# Designing a minibinder for thiamine-phosphate pyrophosphorylase

The target is thiamine-phosphate pyrophosphorylase from Acidobacteriaceae.

Target sequence: MLGKTGLTAVEPFILPKNYHIGVYGTTQEPYTGAVLRYAITDRSLFSPKYALRRLPRGNEGQAELVRRCGELARGEGVAGGPVDFIQLREKDLRPDEIVHLGKSVLAAIRAGGRHTRLLVNVDNDLSAALSIGADGVHLTSHAQVTPEAVRMRFRQAGLAEPVITVSCHTTQEVMRARRWGVTAALYGPVYGKTVQGEQVQPGVGLAALEQACRMAWPLPVLALGGVTGANAAECMAAGAAGVAAIRMFMLP

Starting binder: MKTLDELTDEDIKAIRKMIKFYSQLADPSDYAEAYEKYRKLRKSFFIDKGFDFDVVYKVFNDYKDN

A model of the two together, with the target as the first chain:
């Protein structure tokens, strides 16, 4: 067996150099070795529950989302400066609608400079991310496309090497993400998942986060699921490289 | 927990030293030892010293520009 090479052993990887912003570099000081900030969109937050209720509403949620993403990319109206990543995640929209919104979001991000990267949430269909010219993708836990397939498709489209993040719920999944050499794993739910004020899924807790971070090392793990400004520090202390959240970033 | 308005020059120097330590951990000769140094540093920094998440991010970005 030899199994010495690649079949049975977990080996350290060198992270792709083209992801520079956000994680690791070989010739420069680590950009965000201390902290990564990962915003996830949800345009429903700009609907009647969080703003004055008006019916009917055209595409106001989309315009508000575009403005907020631009603010996040400039570090305006958000403590601590520009976010590192924005994941476009609007599950009710059709692919053509995602392309339209994503192009607007990307333009708003680019007006704020080149720091913030746009990722498109993907199960299996990369076409929207490619049409937008996004900086990369987030692969859901349901995705059957591999990170290498994503890299190939971006290369074939003439796009830069993609940032790739993946959803993880178990230590096995973070270890697989590490073997894949993705940019970061989003691990959770740490504090739980809440829908309309009701907890629908309990959190796995800080001990599980600590174990995931240890097993993934040196792959960055971002804490997801109920993370707020008040509890982010304990996620960092557990070993997380940063946090991923919807409300923490989307709401001022 | 310290806010941006509460930072001293000593706090800023501590944050900048932590950034330098992370760069030294990027290519370790011993992954287990590197991980333990990483965890100890994060616990010391975010819990023992009590720096706020957004404060660290701000100073880190400012340091990279200097």
């Amino acid at each position: 067996m030899l199994g010495k090479t690649g079949l049975t052993a977990v080996e350290p990887f060198i992270l792709p150099k083209n992801y520079h912003i956000g994680v690791y570099g070989t010739t420069q000081e680590p950009y965000t070795g201390a902290v990564l900030r990962y915003a996830i969109t949800d345009r429903s937050l700009f609907s009647p529950k969080y703003a004055l209720r008006r019916l009917p509403r055209g595409n106001e949620g989309q315009a508000e989302l575009v403005r907020r993403c631009g603010e996040l990319a400039r570090g305006e109206g958000v403590a601590g400066g520009p976010v590192d990543f924005i994941q476009l995640r609007e599950k009710d929209l059709r692919p053509d609608e995602i392309v339209h919104l994503g192009k607007s979001v990307l333009a708003a991000i680019r007006a704020g400079g080149r720091h913030t990267r746009l990722l498109v949430n993907v199960d299996n269909d990369l076409s929207a991310a490619l049409s937008i010219g996004a900086d990369g993708v987030h692969l859901t836990s349901h995705a059957q496309v591999t990170p290498e397939a994503v890299r190939m498709r971006f290369r074939q489209a003439g796009l830069a090497e993609p940032v790739i993040t993946v959803s993880c719920h178990t230590t096995q999944e973070v270890m697989r993400a590490r073997r894949w050499g993705v940019t970061a794993a989003l691990y959770g739910p740490v504090y739980g998942k809440t829908v309309q004020g009701e907890q629908v899924q309990p959190g796995v807790g800080l001990a599980a986060l600590e174990q995931a971070c240890r097993m993934a090392w040196p792959l960055p793990v971002l804490a997801l699921g109920g993370v707020t400004g008040a509890n982010a520090a304990e996620c960092m202390a557990a070993g997380a490289a940063g946090v991923a959240a919807i409300r923490m970033f989307m709401l001022p | 927990m310290k806010t941006l308005d509460e930072l001293t020059d000593e706090d800023i120097k501590a944050i900048r030293k932590m950034i330098k330590f992370y760069s030294q951990l990027a290519d370790p000769s011993d992954y287990a030892e590197a991980y333990e140094k990483y965890r100890k540093l994060r616990k010391s920094f975010f819990i023992d010293k009590g720096f706020d998440f957004d404060v660290v991010y701000k100073v880190f970005n400012d340091y990279k520009d200097n």

Every structure and outcome here comes from computation, and none from measurement.

## 1. Tyr35Ser + Tyr57Asp

Problem: The starting binder is the first template, meaning the best design so far. What happens when its helices 2 and 3 receive Tyr35Ser + Tyr57Asp?

Solution: The pair is predicted to weaken binding greatly. Binder Tyr35 lies against target Cys213, Arg214 and Trp217, while binder Tyr57 contacts target Val35 and Arg37 and hydrogen-bonds to Asp84, His115 and the Pro82 backbone. The candidate cannot be placed reliably. Losing two rings probably strips away packing, though neither swap can be blamed alone.

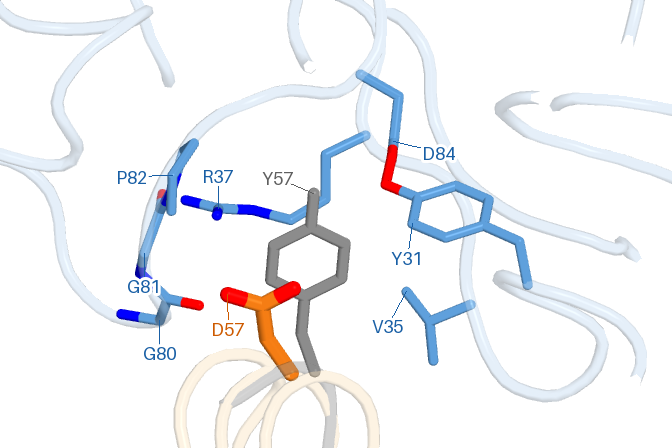
Tyr57Asp overlaid on the template's pose, with the old side chain gray, the new one orange and target residues, including Arg37, Pro82 and Asp84, blue. The close-ups each come from a single predicted structure, whose polar contacts are dashed; the text counts only contacts that most of the models share.

## 2. Tyr22His

Problem: How does Tyr22His, in binder helix 1, compare with the template?

Solution: Predicted binding is essentially unchanged, so tyrosine stays. Tyrosine touches target Gly33. Histidine keeps that contact, adds target Thr32 and Trp217, and hydrogen-bonds to the Gly33 backbone, yet these additions bring no evident advantage.

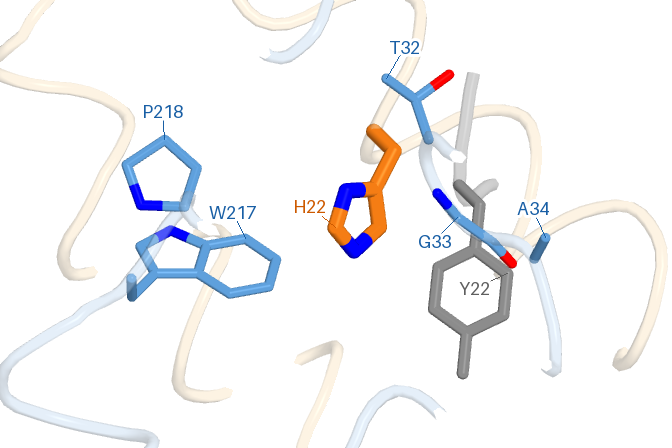
Tyr22His beside target Thr32, Gly33 and Trp217.

## 3. Arg39Phe

Problem: What does Arg39Phe do in binder helix 2?

Solution: The candidate underperforms in silico and is dropped. Arginine forms a salt bridge with target Glu210 and a hydrogen bond to the target's Ala237 backbone, despite the nearby positive charge of target Arg214. Phenylalanine can make neither bond, and the new complex is uncertain. Those polar links seem to outweigh any repulsion.

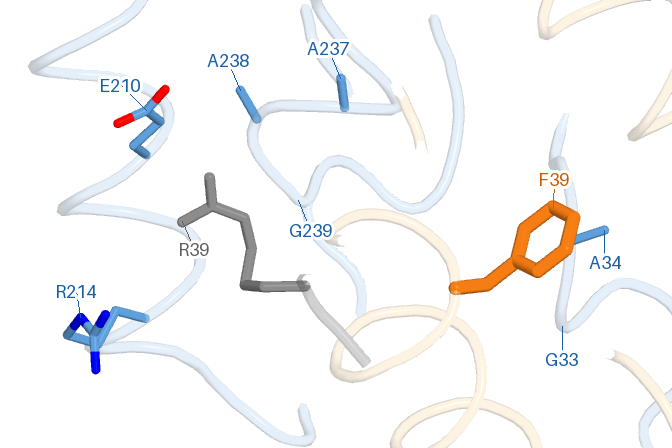
Arg39Phe overlaid on the template's pose near target Glu210, Arg214 and Ala237.

## 4. Tyr38Leu

Problem: Tyr38Leu puts a branched side chain into binder helix 2. What follows?

Solution: Predicted binding is sharply reduced, and the template stands. Tyrosine rests against target Trp217 and Gly239 and hydrogen-bonds to the Gly239 backbone. With leucine, no dependable binding arrangement emerges. The site appears to need the ring's reach, its hydroxyl or both.

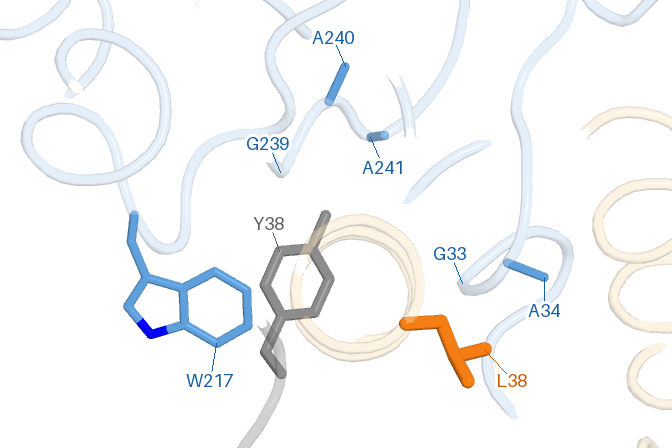
Tyr38Leu overlaid on the template's pose near target Trp217 and Gly239.

## 5. Ala26Leu

Problem: What is the effect of Ala26Leu in binder helix 1?

Solution: This swap is predicted to strengthen binding and enters the template. Neither residue touches the target consistently in this comparison, and binder Phe53 loses its contact with target Met236. The contacts do not explain the gain.

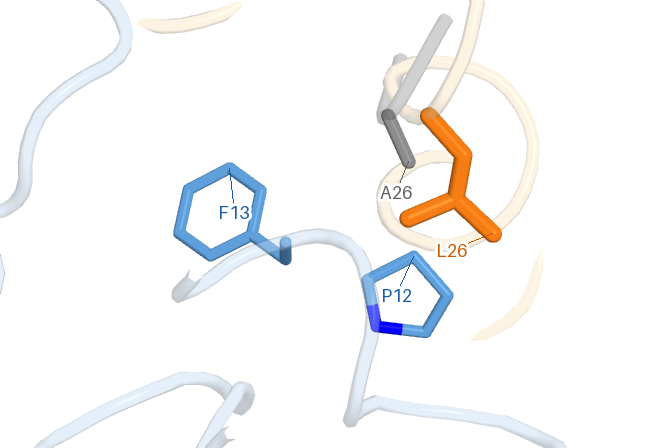
Ala26Leu with target Pro12 and Phe13.

## 6. Pro28Met

Problem: How does a candidate with Pro28Met, in a binder loop, fare?

Solution: It outperforms the template in silico and replaces it. Position 28 makes no lasting target contact with either residue. Elsewhere, binder Tyr22, Arg42 and Phe53 gain contacts with target Trp217, Ala237 and Met236, respectively, while binder Tyr35 and Arg42 each lose a hydrogen bond to the target backbone. Removing a rigid proline may let the helices settle differently.

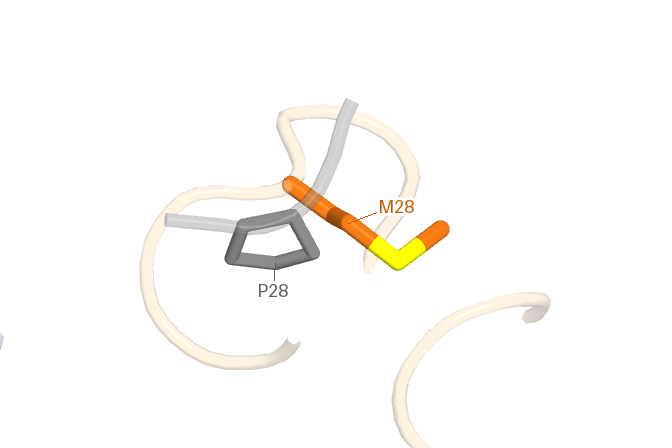
Pro28Met, with no target residue near enough to be drawn.

## 7. Phe46Tyr + Asn61Met

Problem: What comes of Phe46Tyr + Asn61Met, in binder helices 2 and 3?

Solution: Predicted binding is improved, and both swaps are carried forward. Tyrosine keeps phenylalanine's contacts with target Ala233 and Met236. Methionine reaches target His115, whereas asparagine has no regular partner, and binder Leu26 now meets target Pro218. The added packing may help, but the credit cannot be divided between the swaps.

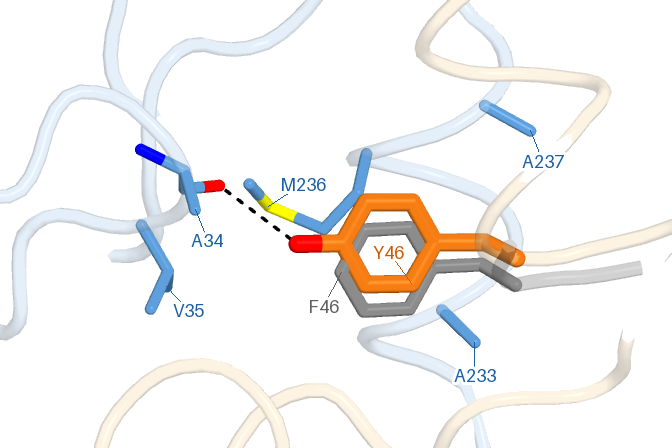
Phe46Tyr beside target Ala233, Met236 and Ala237.

## 8. Asp30Asn

Problem: Asp30Asn removes a negative charge from a binder loop. Does it matter?

Solution: The candidate performs about as well as the template in silico and is not adopted. Neither side chain steadily engages the target, which may be why the charge matters little. Binder Met18 loses contact with target Ala34 at no apparent cost.

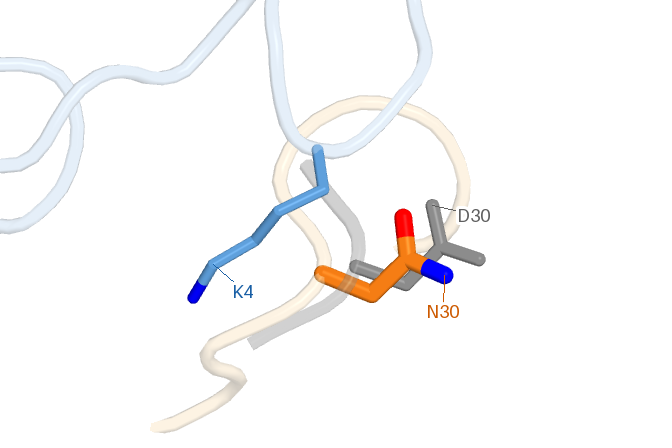
Asp30Asn with target Lys4.

## 9. Tyr46Leu

Problem: What does Tyr46Leu do in binder helix 2?

Solution: The candidate is expected to be a much weaker binder, so tyrosine remains. Its ring covers Ala233 and Met236 on a target helix, and the leucine version has no trustworthy placement. Since phenylalanine also covers these residues, a broad aromatic face probably suits the surface better than a shorter, branched chain.

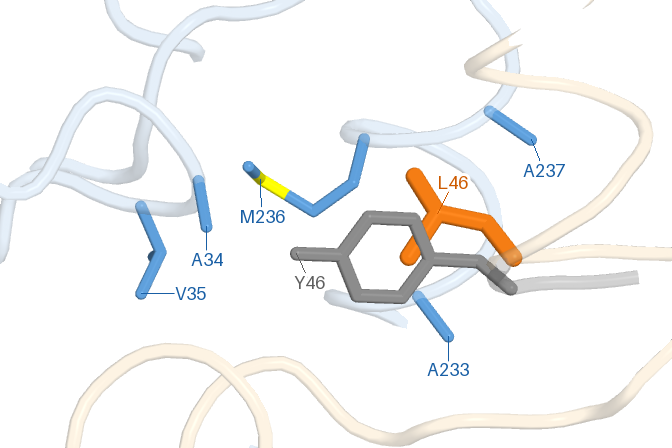
Tyr46Leu overlaid on the template's pose near target Ala233 and Met236.

## 10. Phe60His

Problem: How does the design respond to Phe60His in binder helix 3?

Solution: The swap is predicted to diminish binding and is set aside. Phenylalanine lies against the target loop at Tyr31 and Thr32. Histidine touches target Ala34 instead, and binder Met18 loses its own contact with that alanine. The smaller, more polar ring may cover the loop less well.

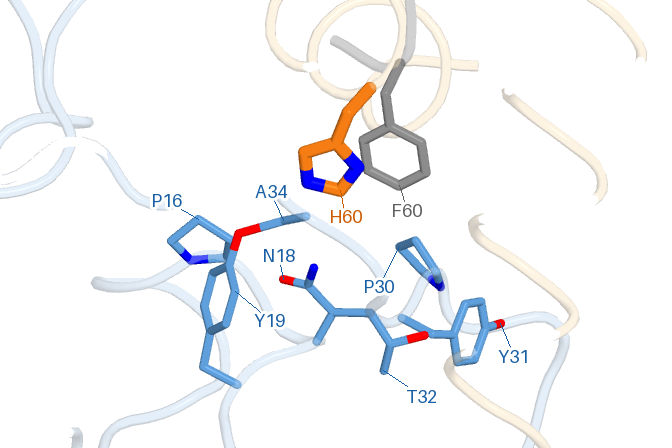
Phe60His near target Tyr31, Thr32 and Ala34.

## 11. Arg42Lys

Problem: Arg42Lys exchanges one positive residue for another in binder helix 2. What results?

Solution: It is predicted to boost binding and joins the template. Arginine hydrogen-bonds to the target backbone at Gly33, Ala34 and Ala240. Lysine keeps the Ala34 and Ala240 bonds, along with packing against target Met236 and Ala237. Its compact tip may fit more easily among the backbone carbonyls, although the contacts alone show no clear advantage.

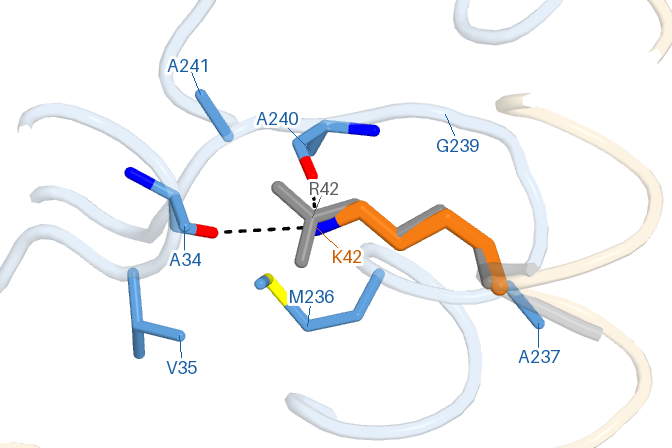
Arg42Lys among target Ala34, Met236, Ala237 and Ala240.

## 12. Lys64Leu

Problem: What happens with Lys64Leu, near the end of binder helix 3?

Solution: Predicted binding stays about level, and the template is retained. Lysine touches target Glu29, whereas leucine touches target Thr32. Trading one loop contact for another appears to be an even exchange.

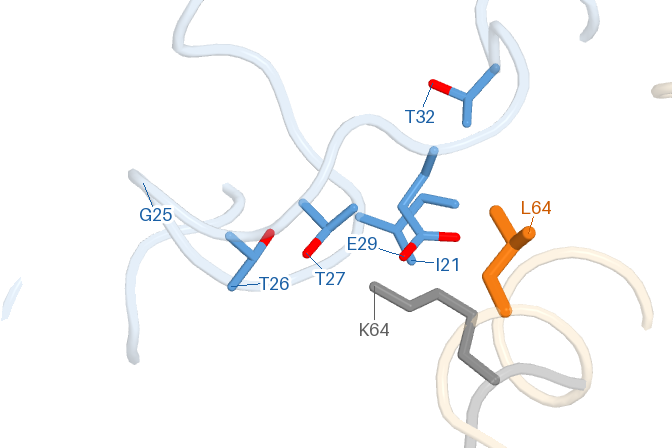
Lys64Leu near target Glu29 and Thr32.

## 13. Tyr22His

Problem: How does Tyr22His, in binder helix 1, fare on the current template?

Solution: Here it underperforms in silico and is left out. Tyrosine now contacts target Gly33, Ala34 and Trp217. Histidine gives up target Ala34, gains target Tyr31 and Thr32, and hydrogen-bonds to that loop's backbone. Meanwhile, binder Tyr35, Tyr38 and Lys42 lose bonds to the target backbone, while binder Tyr35 and Arg39 gain bonds to target Ala238. This rearrangement may explain why a swap that is neutral in candidate 2 is costly here.

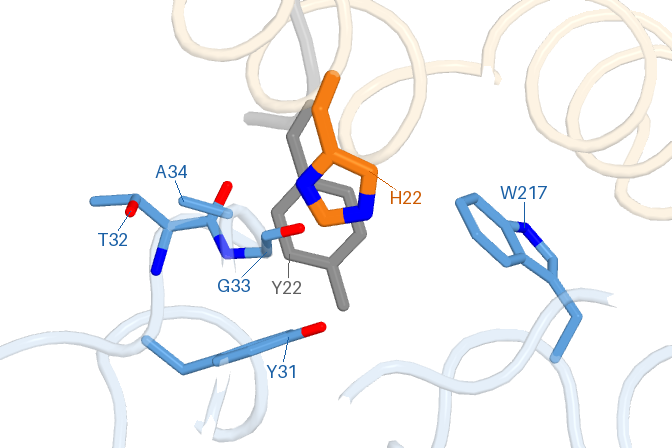
Tyr22His with target Tyr31, Thr32, Gly33, Ala34 and Trp217.

## 14. Lys58Ala

Problem: What is the effect of Lys58Ala in binder helix 3?

Solution: Predicted binding is reduced, so lysine stays. Both residues touch target Gly80, leaving the loss unexplained by contacts. Lysine's length or charge may contribute.

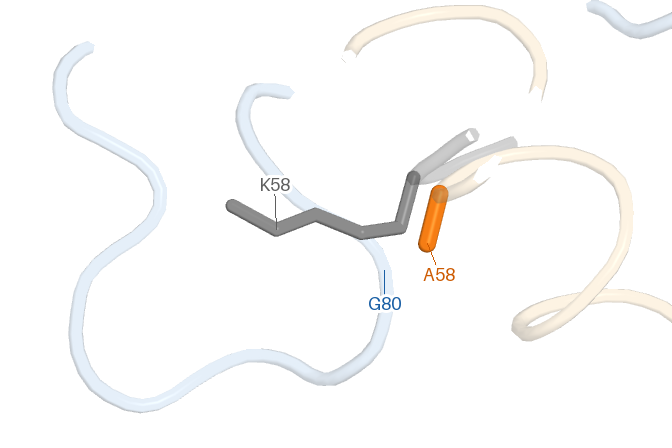
Lys58Ala beside target Gly80.

## 15. Ala34Ile

Problem: Ala34Ile enlarges a side chain in binder helix 2. How does the candidate compare?

Solution: It is expected to be a far weaker binder and is discarded. The binder's alanine sits against target Trp217, and with isoleucine the complex cannot be modelled reliably. The bulkier, beta-branched residue may crowd the tryptophan or destabilize its own helix.

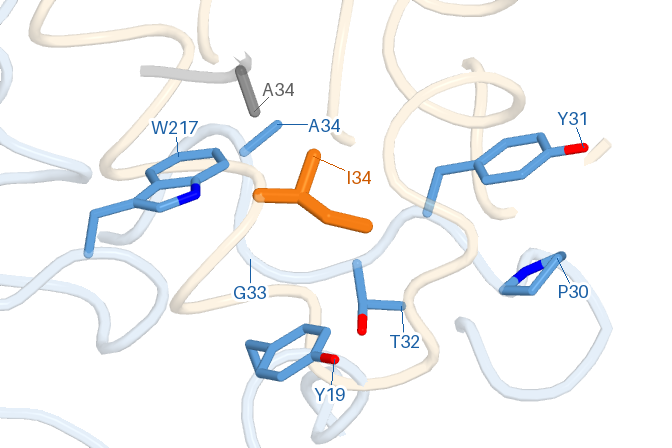
Binder Ala34Ile overlaid on the template's pose near target Tyr31, Gly33 and Trp217.

## 16. Asp27Val

Problem: What does Asp27Val do in binder helix 1?

Solution: Predicted binding barely moves, and the template keeps aspartate. That residue only grazes target Lys17, and valine finds no consistent partner, suggesting a peripheral position. Binder Tyr57 loses its packing against target Pro82 without evident penalty.

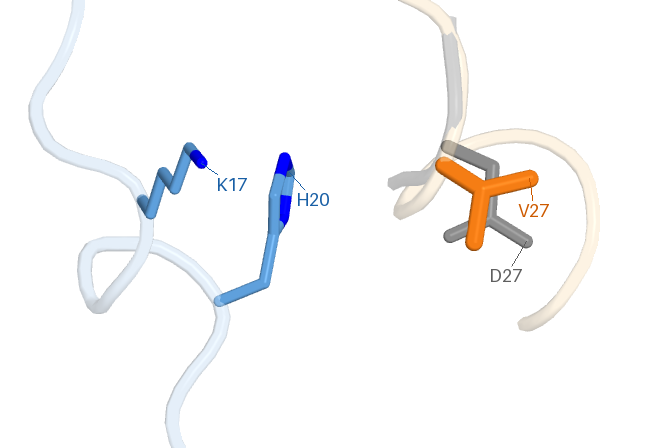
Asp27Val with target Lys17 and His20.

## The best design and what the target wants

The best design is candidate 11, which carries Ala26Leu + Pro28Met + Arg42Lys + Phe46Tyr + Asn61Met. It is expected to be a far stronger binder than the starting design, and its interface is predicted with confidence.

Final binder: MKTLDELTDEDIKAIRKMIKFYSQLLDMSDYAEAYEKYRKLKKSFYIDKGFDFDVVYKVFMDYKDN

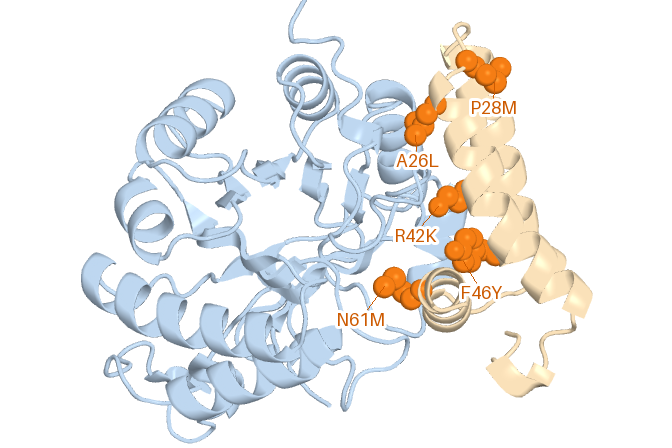
The final complex, with the target pale blue, the binder pale orange and side chains that differ from the start as orange spheres.

The predictions favor an aromatic-rich face built on binder helices 2 and 3. Binder Tyr38 suits the patch at target Trp217 and Gly239, and a ring at binder position 46 suits target Ala233 and Met236. Binder Tyr35 and Tyr57, tested only together, combine packing with hydrogen bonds. Binder Phe53 contacts a hydrophobic patch including target Val35, Val243 and Met248, though no swap tests it.

Among the binder's polar positions, the predictions favor arginine at 39, facing target Glu210, and lysine at 42, bonding to the target backbone. They also prefer lysine to alanine at 58 and phenylalanine to histidine at 60, although Phe60 has no steady contact in the final model. Binder Leu26, which ends up against target Trp217, and Met28, which probably acts indirectly, are both favored.

The binder changes to avoid, according to the predictions, are leucine at 38 or 46, removing the rings at 35 and 57 together, histidine at 22 in the final design, and isoleucine at 34, where a small alanine fits against target Trp217.